# Reading an antibody interface on a HARE-type domain

A tryptophan, the only one in its chain, sits in a loop near the end of our target, a bacterial HTH HARE-type domain-containing protein. That loop, with the neighbouring strands and turns, forms the site facing our binder, an antibody Fv.

Target sequence: MTLHEAIVQVLQEARRPMTTREIADAVNQRKLYHRKDGKPVPAKQIGARVNNHPELFIKDNSKIGLVHWQDTHV

Starting binder: VH: EVQLVESGGGLIQPGGSLRLSCAASGFTFSDYYMSWVRQAPGKGLEWVSVISYFGGTRYADSVKGRFTISRDNSKNTLYLQMSSLRAEDTAVYYCARIRGSALDYWGQGTMVTVSS VL: DIQMTQSPFTLSASVGDRVTITCRASQSVKNYLNWYQQKPGKAPKLLIYAANKLQSGVPSRFSGSESGTDFTLTISSLQPEDFATYYCQQSYNLTYTFGQGTKVEIK

Co-folded model of the target and the binder:
Amino acid sequence: MTLHEAIVQVLQEARRPMTTREIADAVNQRKLYHRKDGKPVPAKQIGARVNNHPELFIKDNSKIGLVHWQDTHV
Amino acid sequence: EVQLVESGGGLIQPGGSLRLSCAASGFTFSDYYMSWVRQAPGKGLEWVSVISYFGGTRYADSVKGRFTISRDNSKNTLYLQMSSLRAEDTAVYYCARIRGSALDYWGQGTMVTVSS
Amino acid sequence: DIQMTQSPFTLSASVGDRVTITCRASQSVKNYLNWYQQKPGKAPKLLIYAANKLQSGVPSRFSGSESGTDFTLTISSLQPEDFATYYCQQSYNLTYTFGQGTKVEIK
């Protein structure tokens, strides 16, 4: 899956806003995304991907949530 | 019964400030994204702002930098702080609840008139 | 910004007529398209969400459809209480753009 799809999945399952660090840890631990260089996804890359997908993500300071929660907390 | 009641509208001069409030009842306010939508007299609907349940915000370009949406979940209240008001901000301001990416309940609105 | 172009701006119809209102998005909004009804002096009311899903308590004569970036609200048999202004609204990216509205009037 793409990195932004992996981030969505992590947030949907957690049902709460998460920091870029928390998301990176979850994506790496669950192996939801594979970098071409084989290295773990850093929190900075999560942040950059979130910023590039305003149709998927909304932020408050360090916390990231989904634009489209299918329920009030998804 | 879901209820949303707006207040704080009135007559203000250009450059002035107002704070609108929206009292929510009949649902768990802290679970919902909320929005402000406005309607100038005789005109269509214009989205103003949205706030997530955890405090993330977005604004229409026409109000960005002048308006601040906020919420107090302990008081079941949504706010809109308006500053640097202009004549084109004259409208009825509606509070609305977001569910399923739609505005499923609306208040009856509060009128803001910005006039010299 | 995503522009929503709604047509017609006004529509004259009789009780019992089939009414069709269209809305075009300037880019894909997927199914994040909603329809609202507004009567004079009243707040808007949600009719249709997710392009084609009927809000609870809304009569089944209302329906929504989509084809690409074109969206349609249909009233199968117009009733006296349906004379109102109708708005489409995209919710794809939390910047909720409304169409200009369609006023449905008695012929």

All the structures and binding outcomes here are computed, and none is measured. HC and LC mark the binder's heavy and light chains, and residues without either label belong to the target. Numbering runs sequentially along each chain. Each round makes a mutation in the reference, the best design so far, and is judged against it.

## Round 1: HC G100S

Q: In which direction does HC G100S push binding?

A: Upward, in the prediction. This CDR-H3 position only grazes target Q70, as glycine or as serine, so the contacts do not explain the gain. Serine allows fewer backbone conformations and may steady the loop. HC G100S joins the reference.

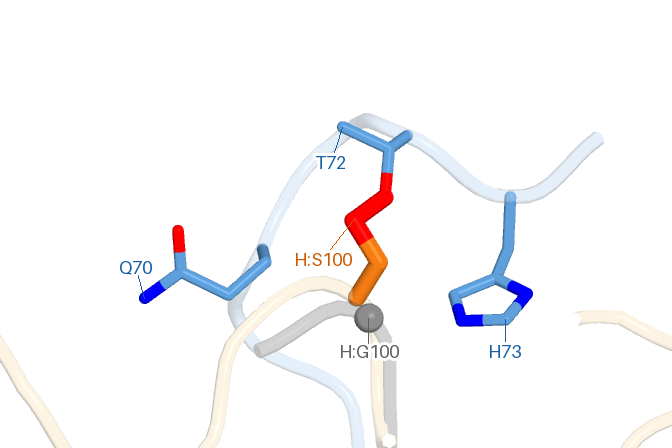
HC G100S near target Q70, T72 and H73, with the old side chain in gray, the new one in orange and target residues in blue. Here and below, any dashes link polar atoms that lie close in one sampled model; the text counts only contacts that most of the models share.

## Round 2: HC R58F

Q: With HC R58F, is binding tightened or loosened?

A: Greatly loosened, by the look of the model. The CDR-H2 arginine lies against target P54 and hydrogen-bonds to the backbone of P54 and F57. With phenylalanine, the binder cannot be placed reliably. A phenyl ring has no donor for backbone carbonyls, which plausibly explains the loss. The arginine stays.

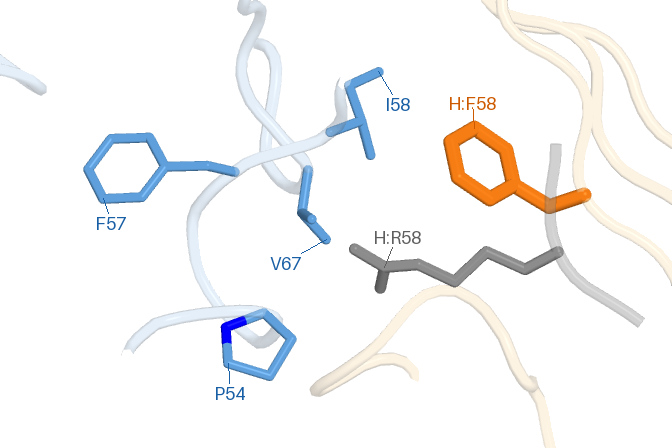
HC R58F beside target P54, F57, I58 and V67.

## Round 3: HC Y33N

Q: If we swap in HC Y33N, does the binder hold on any differently?

A: Yes, its predicted hold weakens. The CDR-H1 tyrosine rests against target W69 and hydrogen-bonds to the backbone of L66. Asparagine still meets W69 but loses the bond, probably because it is too short. We keep tyrosine.

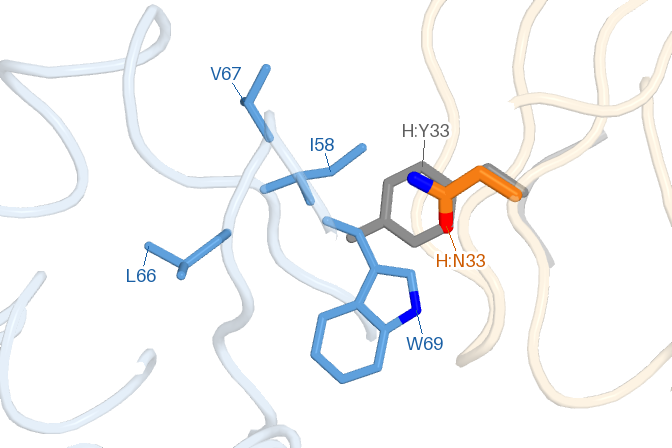
HC Y33N with target I58, L66, V67 and W69.

## Round 4: LC L94N

Q: Which way does LC L94N move binding?

A: Far downward, as computed. The CDR-L3 leucine covers target I58 and V67. Asparagine retains only V67, and HC R58 also stops packing against target P54. A polar amide seems a poor partner for this hydrophobic patch, and leucine remains.

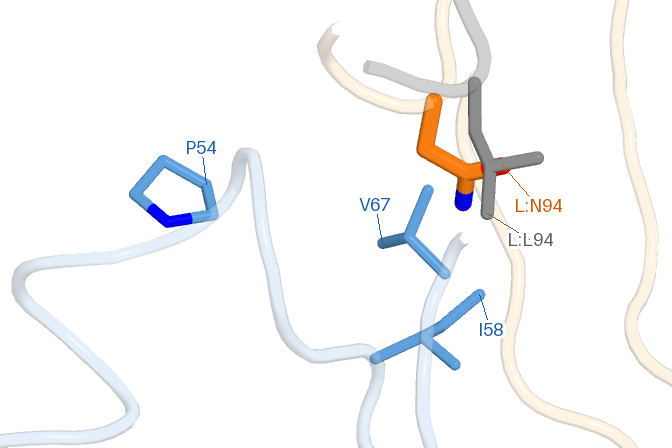
LC L94N with target P54, I58 and V67.

## Round 5: HC Y33V

Q: Does HC Y33V tighten binding or loosen it?

A: It is predicted to loosen it greatly. Valine gives up tyrosine's bond to target L66 and its packing against W69, and merely brushes V67. HC Y53 also loses target P17. Asparagine at least kept W69, which suggests that packing matters here alongside the hydrogen bond. The reference stands.

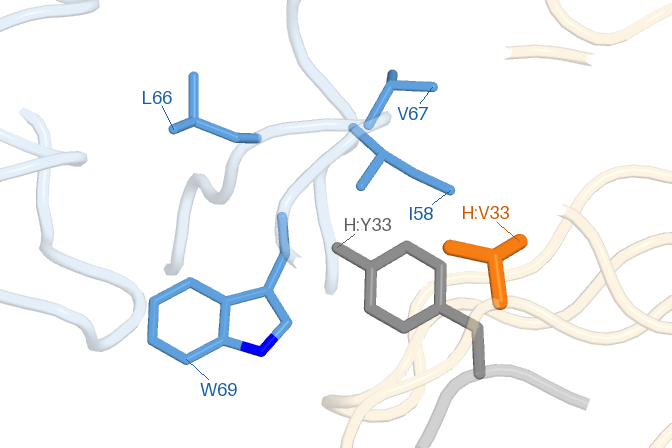
HC Y33V with target I58, L66, V67 and W69.

## Round 6: LC Y32H

Q: With LC Y32H swapped in, does the binder's hold change?

A: Yes, the modelled hold is much weaker. Either ring at this CDR-L1 position lies against target H68, so the local contacts leave the drop unexplained. Elsewhere, HC F54 loses target K63, hinting that the smaller ring seats the binder differently. We retain tyrosine.

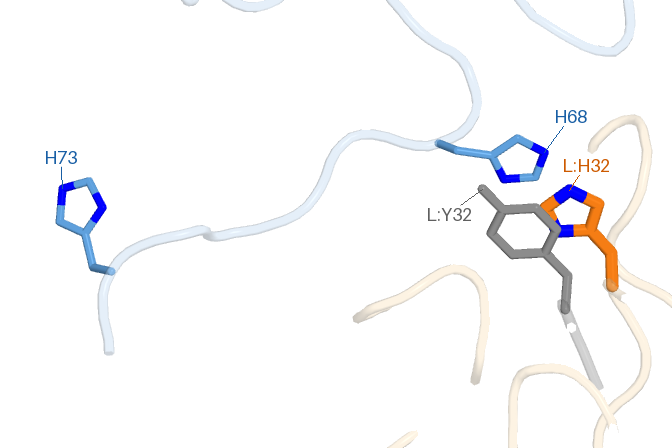
LC Y32H near target H68 and H73.

## Round 7: HC Y32I

Q: In which direction does HC Y32I send binding?

A: Upward, according to the model. Tyrosine and isoleucine alike make only glancing contact with target Q70, so no new contact accounts for the gain. An effect on the shape of CDR-H1 is possible. The reference now carries HC Y32I/G100S.

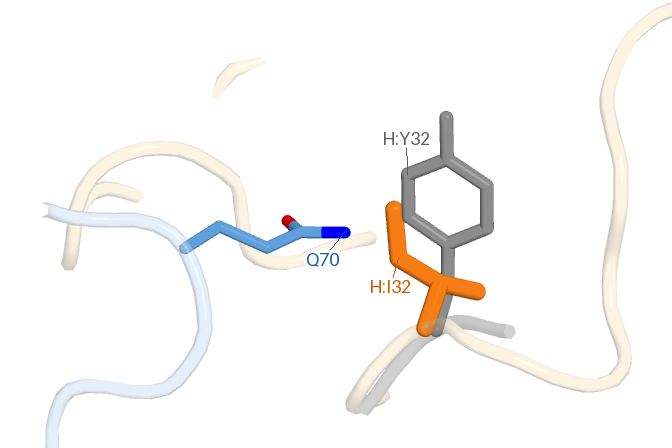
HC Y32I near target Q70.

## Round 8: LC Y32I

Q: With LC Y32I, is binding tighter or looser?

A: Much looser, the prediction says. In the current reference, this tyrosine leans on target H68 and also hydrogen-bonds to D71. The isoleucine variant yields no trustworthy arrangement of the complex. Taken with the histidine result, this suggests a need for tyrosine's long reach and hydroxyl. The mutation is dropped.

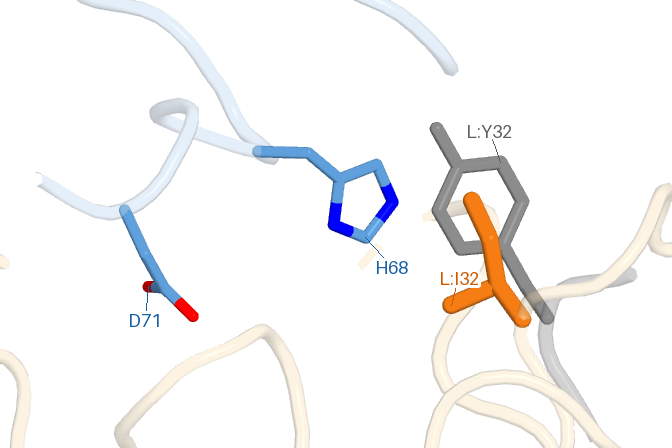
LC Y32I with target H68 and D71.

## Round 9: HC Y53I

Q: If we put in HC Y53I, does the binder grip differently?

A: Yes, it loses much of its predicted grip. The CDR-H2 tyrosine contacts target P17 and W69, whereas isoleucine finds no lasting partner. HC D31 loses its backbone hydrogen bond to W69, and HC F54 leaves target I58 and D60. A new bond from the LC S91 backbone to target H68 apparently cannot compensate. Tyrosine stays.

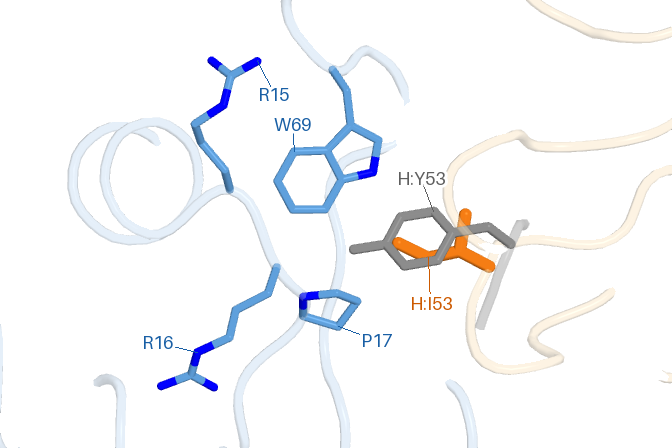
HC Y53I with target R15, R16, P17 and W69.

## Round 10: HC S101G

Q: Where does HC S101G push binding?

A: Downward, in the calculation. The CDR-H3 serine hydrogen-bonds to target H68 and D71, while glycine, lacking a hydroxyl, only skims D71. The lost bonds and a floppier loop may each contribute. We keep serine.

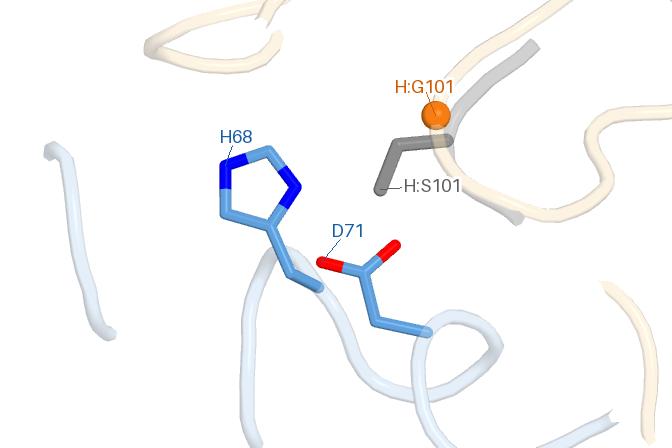
HC S101G beside target H68 and D71.

## Round 11: HC F54I

Q: Is binding tightened or loosened by HC F54I?

A: Sharply loosened, as modelled. The CDR-H2 phenylalanine nestles among target P17, I58, D60, K63 and G65. Isoleucine trades K63 and G65 for K59 and I64, and HC S52 settles against I58. Contact remains extensive, so the flat ring probably fits this surface in a way that a branched chain cannot. The reference is unchanged.

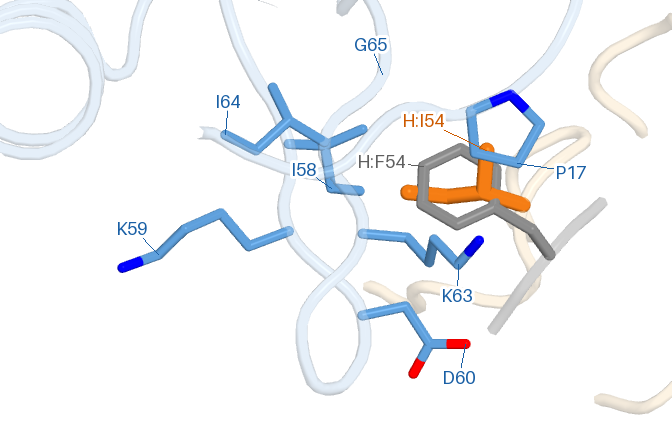
HC F54I among target P17, I58, K59, D60, K63, I64 and G65.

## Round 12: HC Y53L

Q: Does swapping in HC Y53L alter the binder's hold?

A: Yes, the computed hold is far poorer. Leucine loses target W69 and scarcely reaches P17, and the HC D31 backbone again loses its bond to W69. HC S52 gains packing with target I58, and the LC S91 backbone bonds to H68. Still, neither leucine nor isoleucine replaces tyrosine, whose broad ring seems needed to span P17 and W69. It stays.

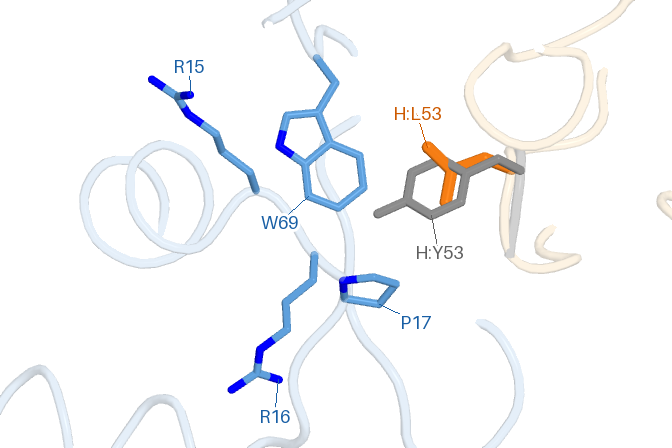
HC Y53L with target R15, R16, P17 and W69.

## Round 13: HC S101N

Q: In which direction does HC S101N take binding?

A: Downward, by prediction. Asparagine preserves serine's hydrogen bonds to target H68 and D71 and even adds packing against H68, so the contacts offer no explanation. Since glycine also falls short, the position may prefer a side chain that is both polar and small. Serine remains.

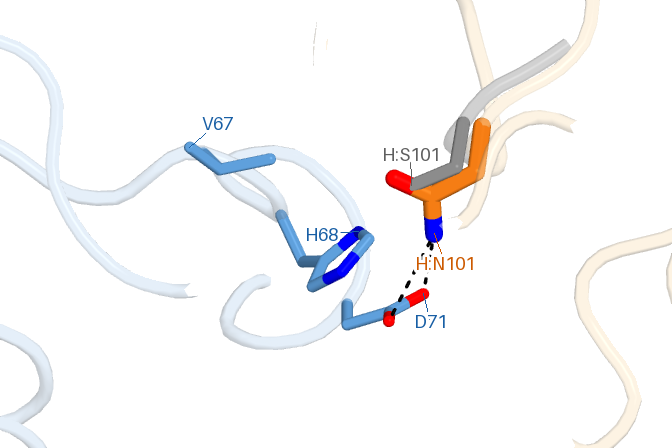
HC S101N with target V67, H68 and D71.

## Round 14: HC S52P

Q: With HC S52P, does binding tighten or loosen?

A: It loosens a great deal in the model. Both residues sit at the fringe of target I58, but the rest of CDR-H2 suffers. HC Y53 loses target P17, HC F54 loses K63, and HC R58 loses its bond to the P54 backbone. Proline's constrained backbone probably distorts the loop. We discard it.

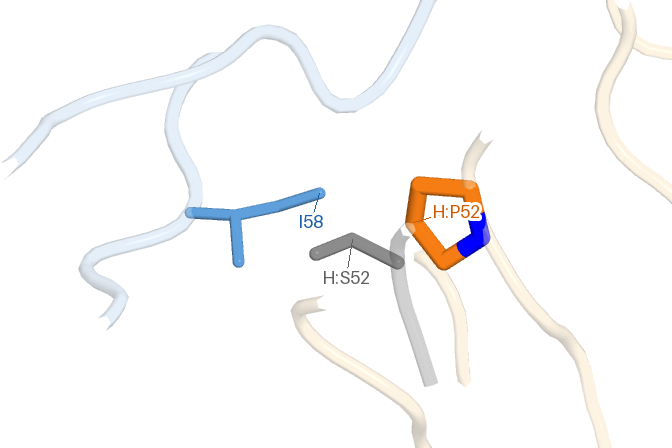
HC S52P near target I58.

## Round 15: HC S52R

Q: If we swap in HC S52R, does the binder hold the target any differently?

A: Yes, it is expected to hold far less well. Serine lightly touches target I58, and with arginine the placement of the binder is too uncertain to read. A long, charged side chain may crowd the loop, disturbing it by a different route from proline. Serine is retained.

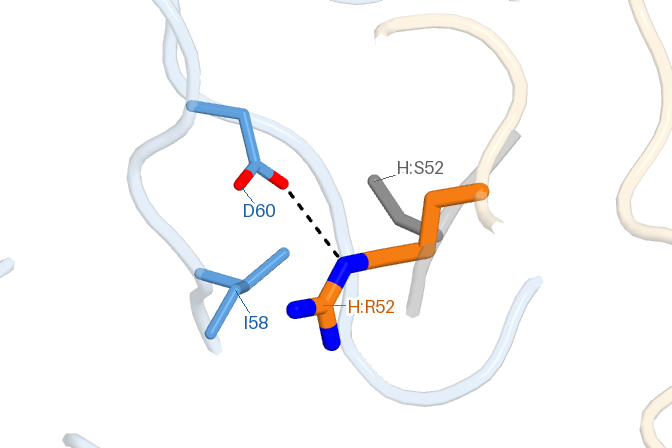
HC S52R near target I58 and D60.

## Round 16: HC G55R

Q: Which way does HC G55R push binding?

A: Steeply downward, in the prediction. Like glycine, arginine hardly meets target D60, and no salt bridge forms. Target W69 loses its contacts with HC Y53 and the HC D31 backbone, although it gains a hydrogen bond with HC Y33, and the LC S91 backbone bonds to H68. Glycine may permit a CDR-H2 turn that positions the nearby rings. We keep it.

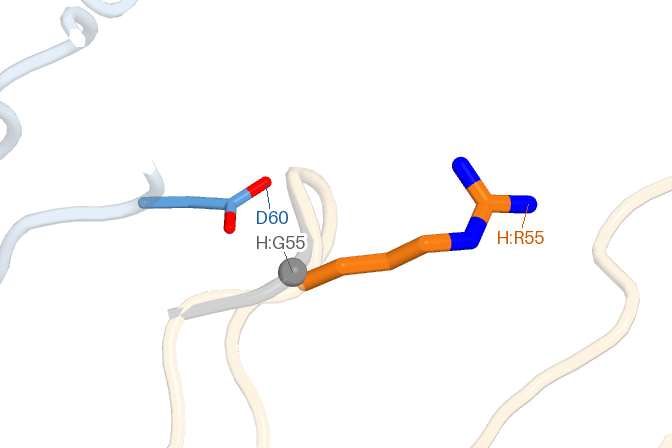
HC G55R near target D60.

## Round 17: LC T95H

Q: With LC T95H, is binding tightened or loosened?

A: Tightened, by the look of the model. Neither residue at this CDR-L3 position keeps contact with the target. Elsewhere, HC D31 gains a hydrogen bond to target H73 but also approaches the like-charged D71. The benefit seems indirect, and these mixed changes do not settle its cause. LC T95H enters the reference.

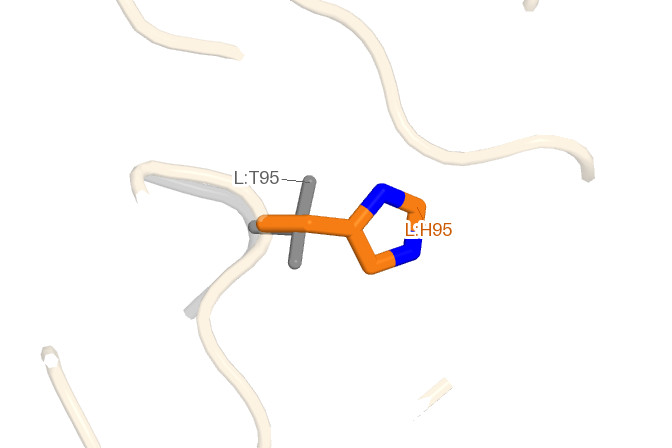
LC T95H, with no target residue near enough to be drawn.

## Round 18: LC S91H

Q: If we bring in LC S91H, does the binder's hold change?

A: Yes, much of its predicted hold is lost. Serine and histidine both just brush target H68, but HC S101 loses its bond to that residue. HC D31 also loses its bond to target H73, and LC N93 comes away from E55. The bulkier ring may displace neighbouring loops. Serine stays.

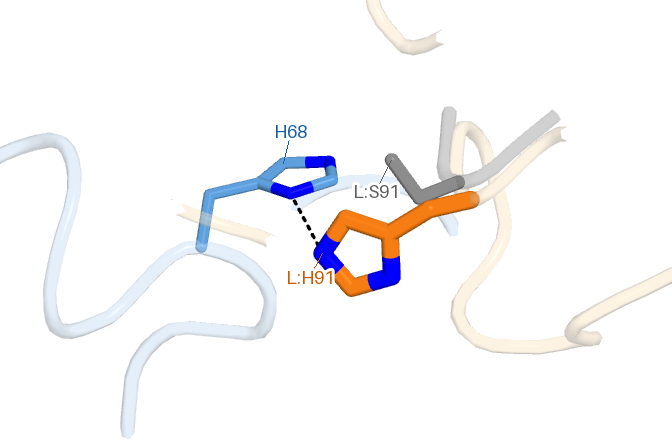
LC S91H near target H68.

## What does this target want from a binder?

The best design overall combines HC Y32I/G100S with LC T95H and is predicted to bind far better than the start.

Final binder: VH: EVQLVESGGGLIQPGGSLRLSCAASGFTFSDIYMSWVRQAPGKGLEWVSVISYFGGTRYADSVKGRFTISRDNSKNTLYLQMSSLRAEDTAVYYCARIRSSALDYWGQGTMVTVSS VL: DIQMTQSPFTLSASVGDRVTITCRASQSVKNYLNWYQQKPGKAPKLLIYAANKLQSGVPSRFSGSESGTDFTLTISSLQPEDFATYYCQQSYNLHYTFGQGTKVEIK

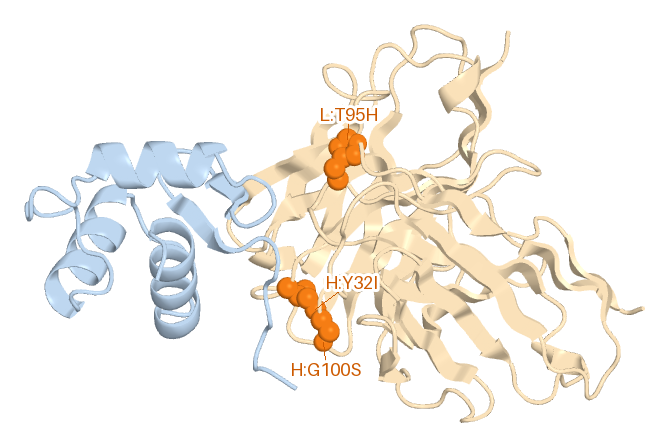
The whole final complex, with the target in pale blue, the binder in pale orange and side chains that differ from the start as orange spheres.

Its interface is modelled with confidence and engages more of the target's tail. HC S100 now hydrogen-bonds to Q70, HC R99 forms a salt bridge with D71, HC T28 lies against H73, and HC D31 bonds to W69 and H73. Yet each retained mutation arises at a position with little or no direct contact.

The predictions favor an aromatic core: tyrosine at HC 33 for target W69 and the L66 backbone, tyrosine at HC 53 across P17 and W69, phenylalanine at HC 54 against the strands, and tyrosine at LC 32 beside H68. Around it, they favor arginine at HC 58 for the backbone of target P54 and F57, hydrophobic leucine at LC 94 over I58 and V67, and a small hydroxyl side chain at HC 101 for H68.

They argue against shrinking those aromatic residues, putting an amide on the hydrophobic patch, or replacing the small HC S52, HC G55 and LC S91 with bulky or rigid ones. Light contact alone does not make a position free to change, and the predicted gains come from peripheral mutations that leave the core contacts intact.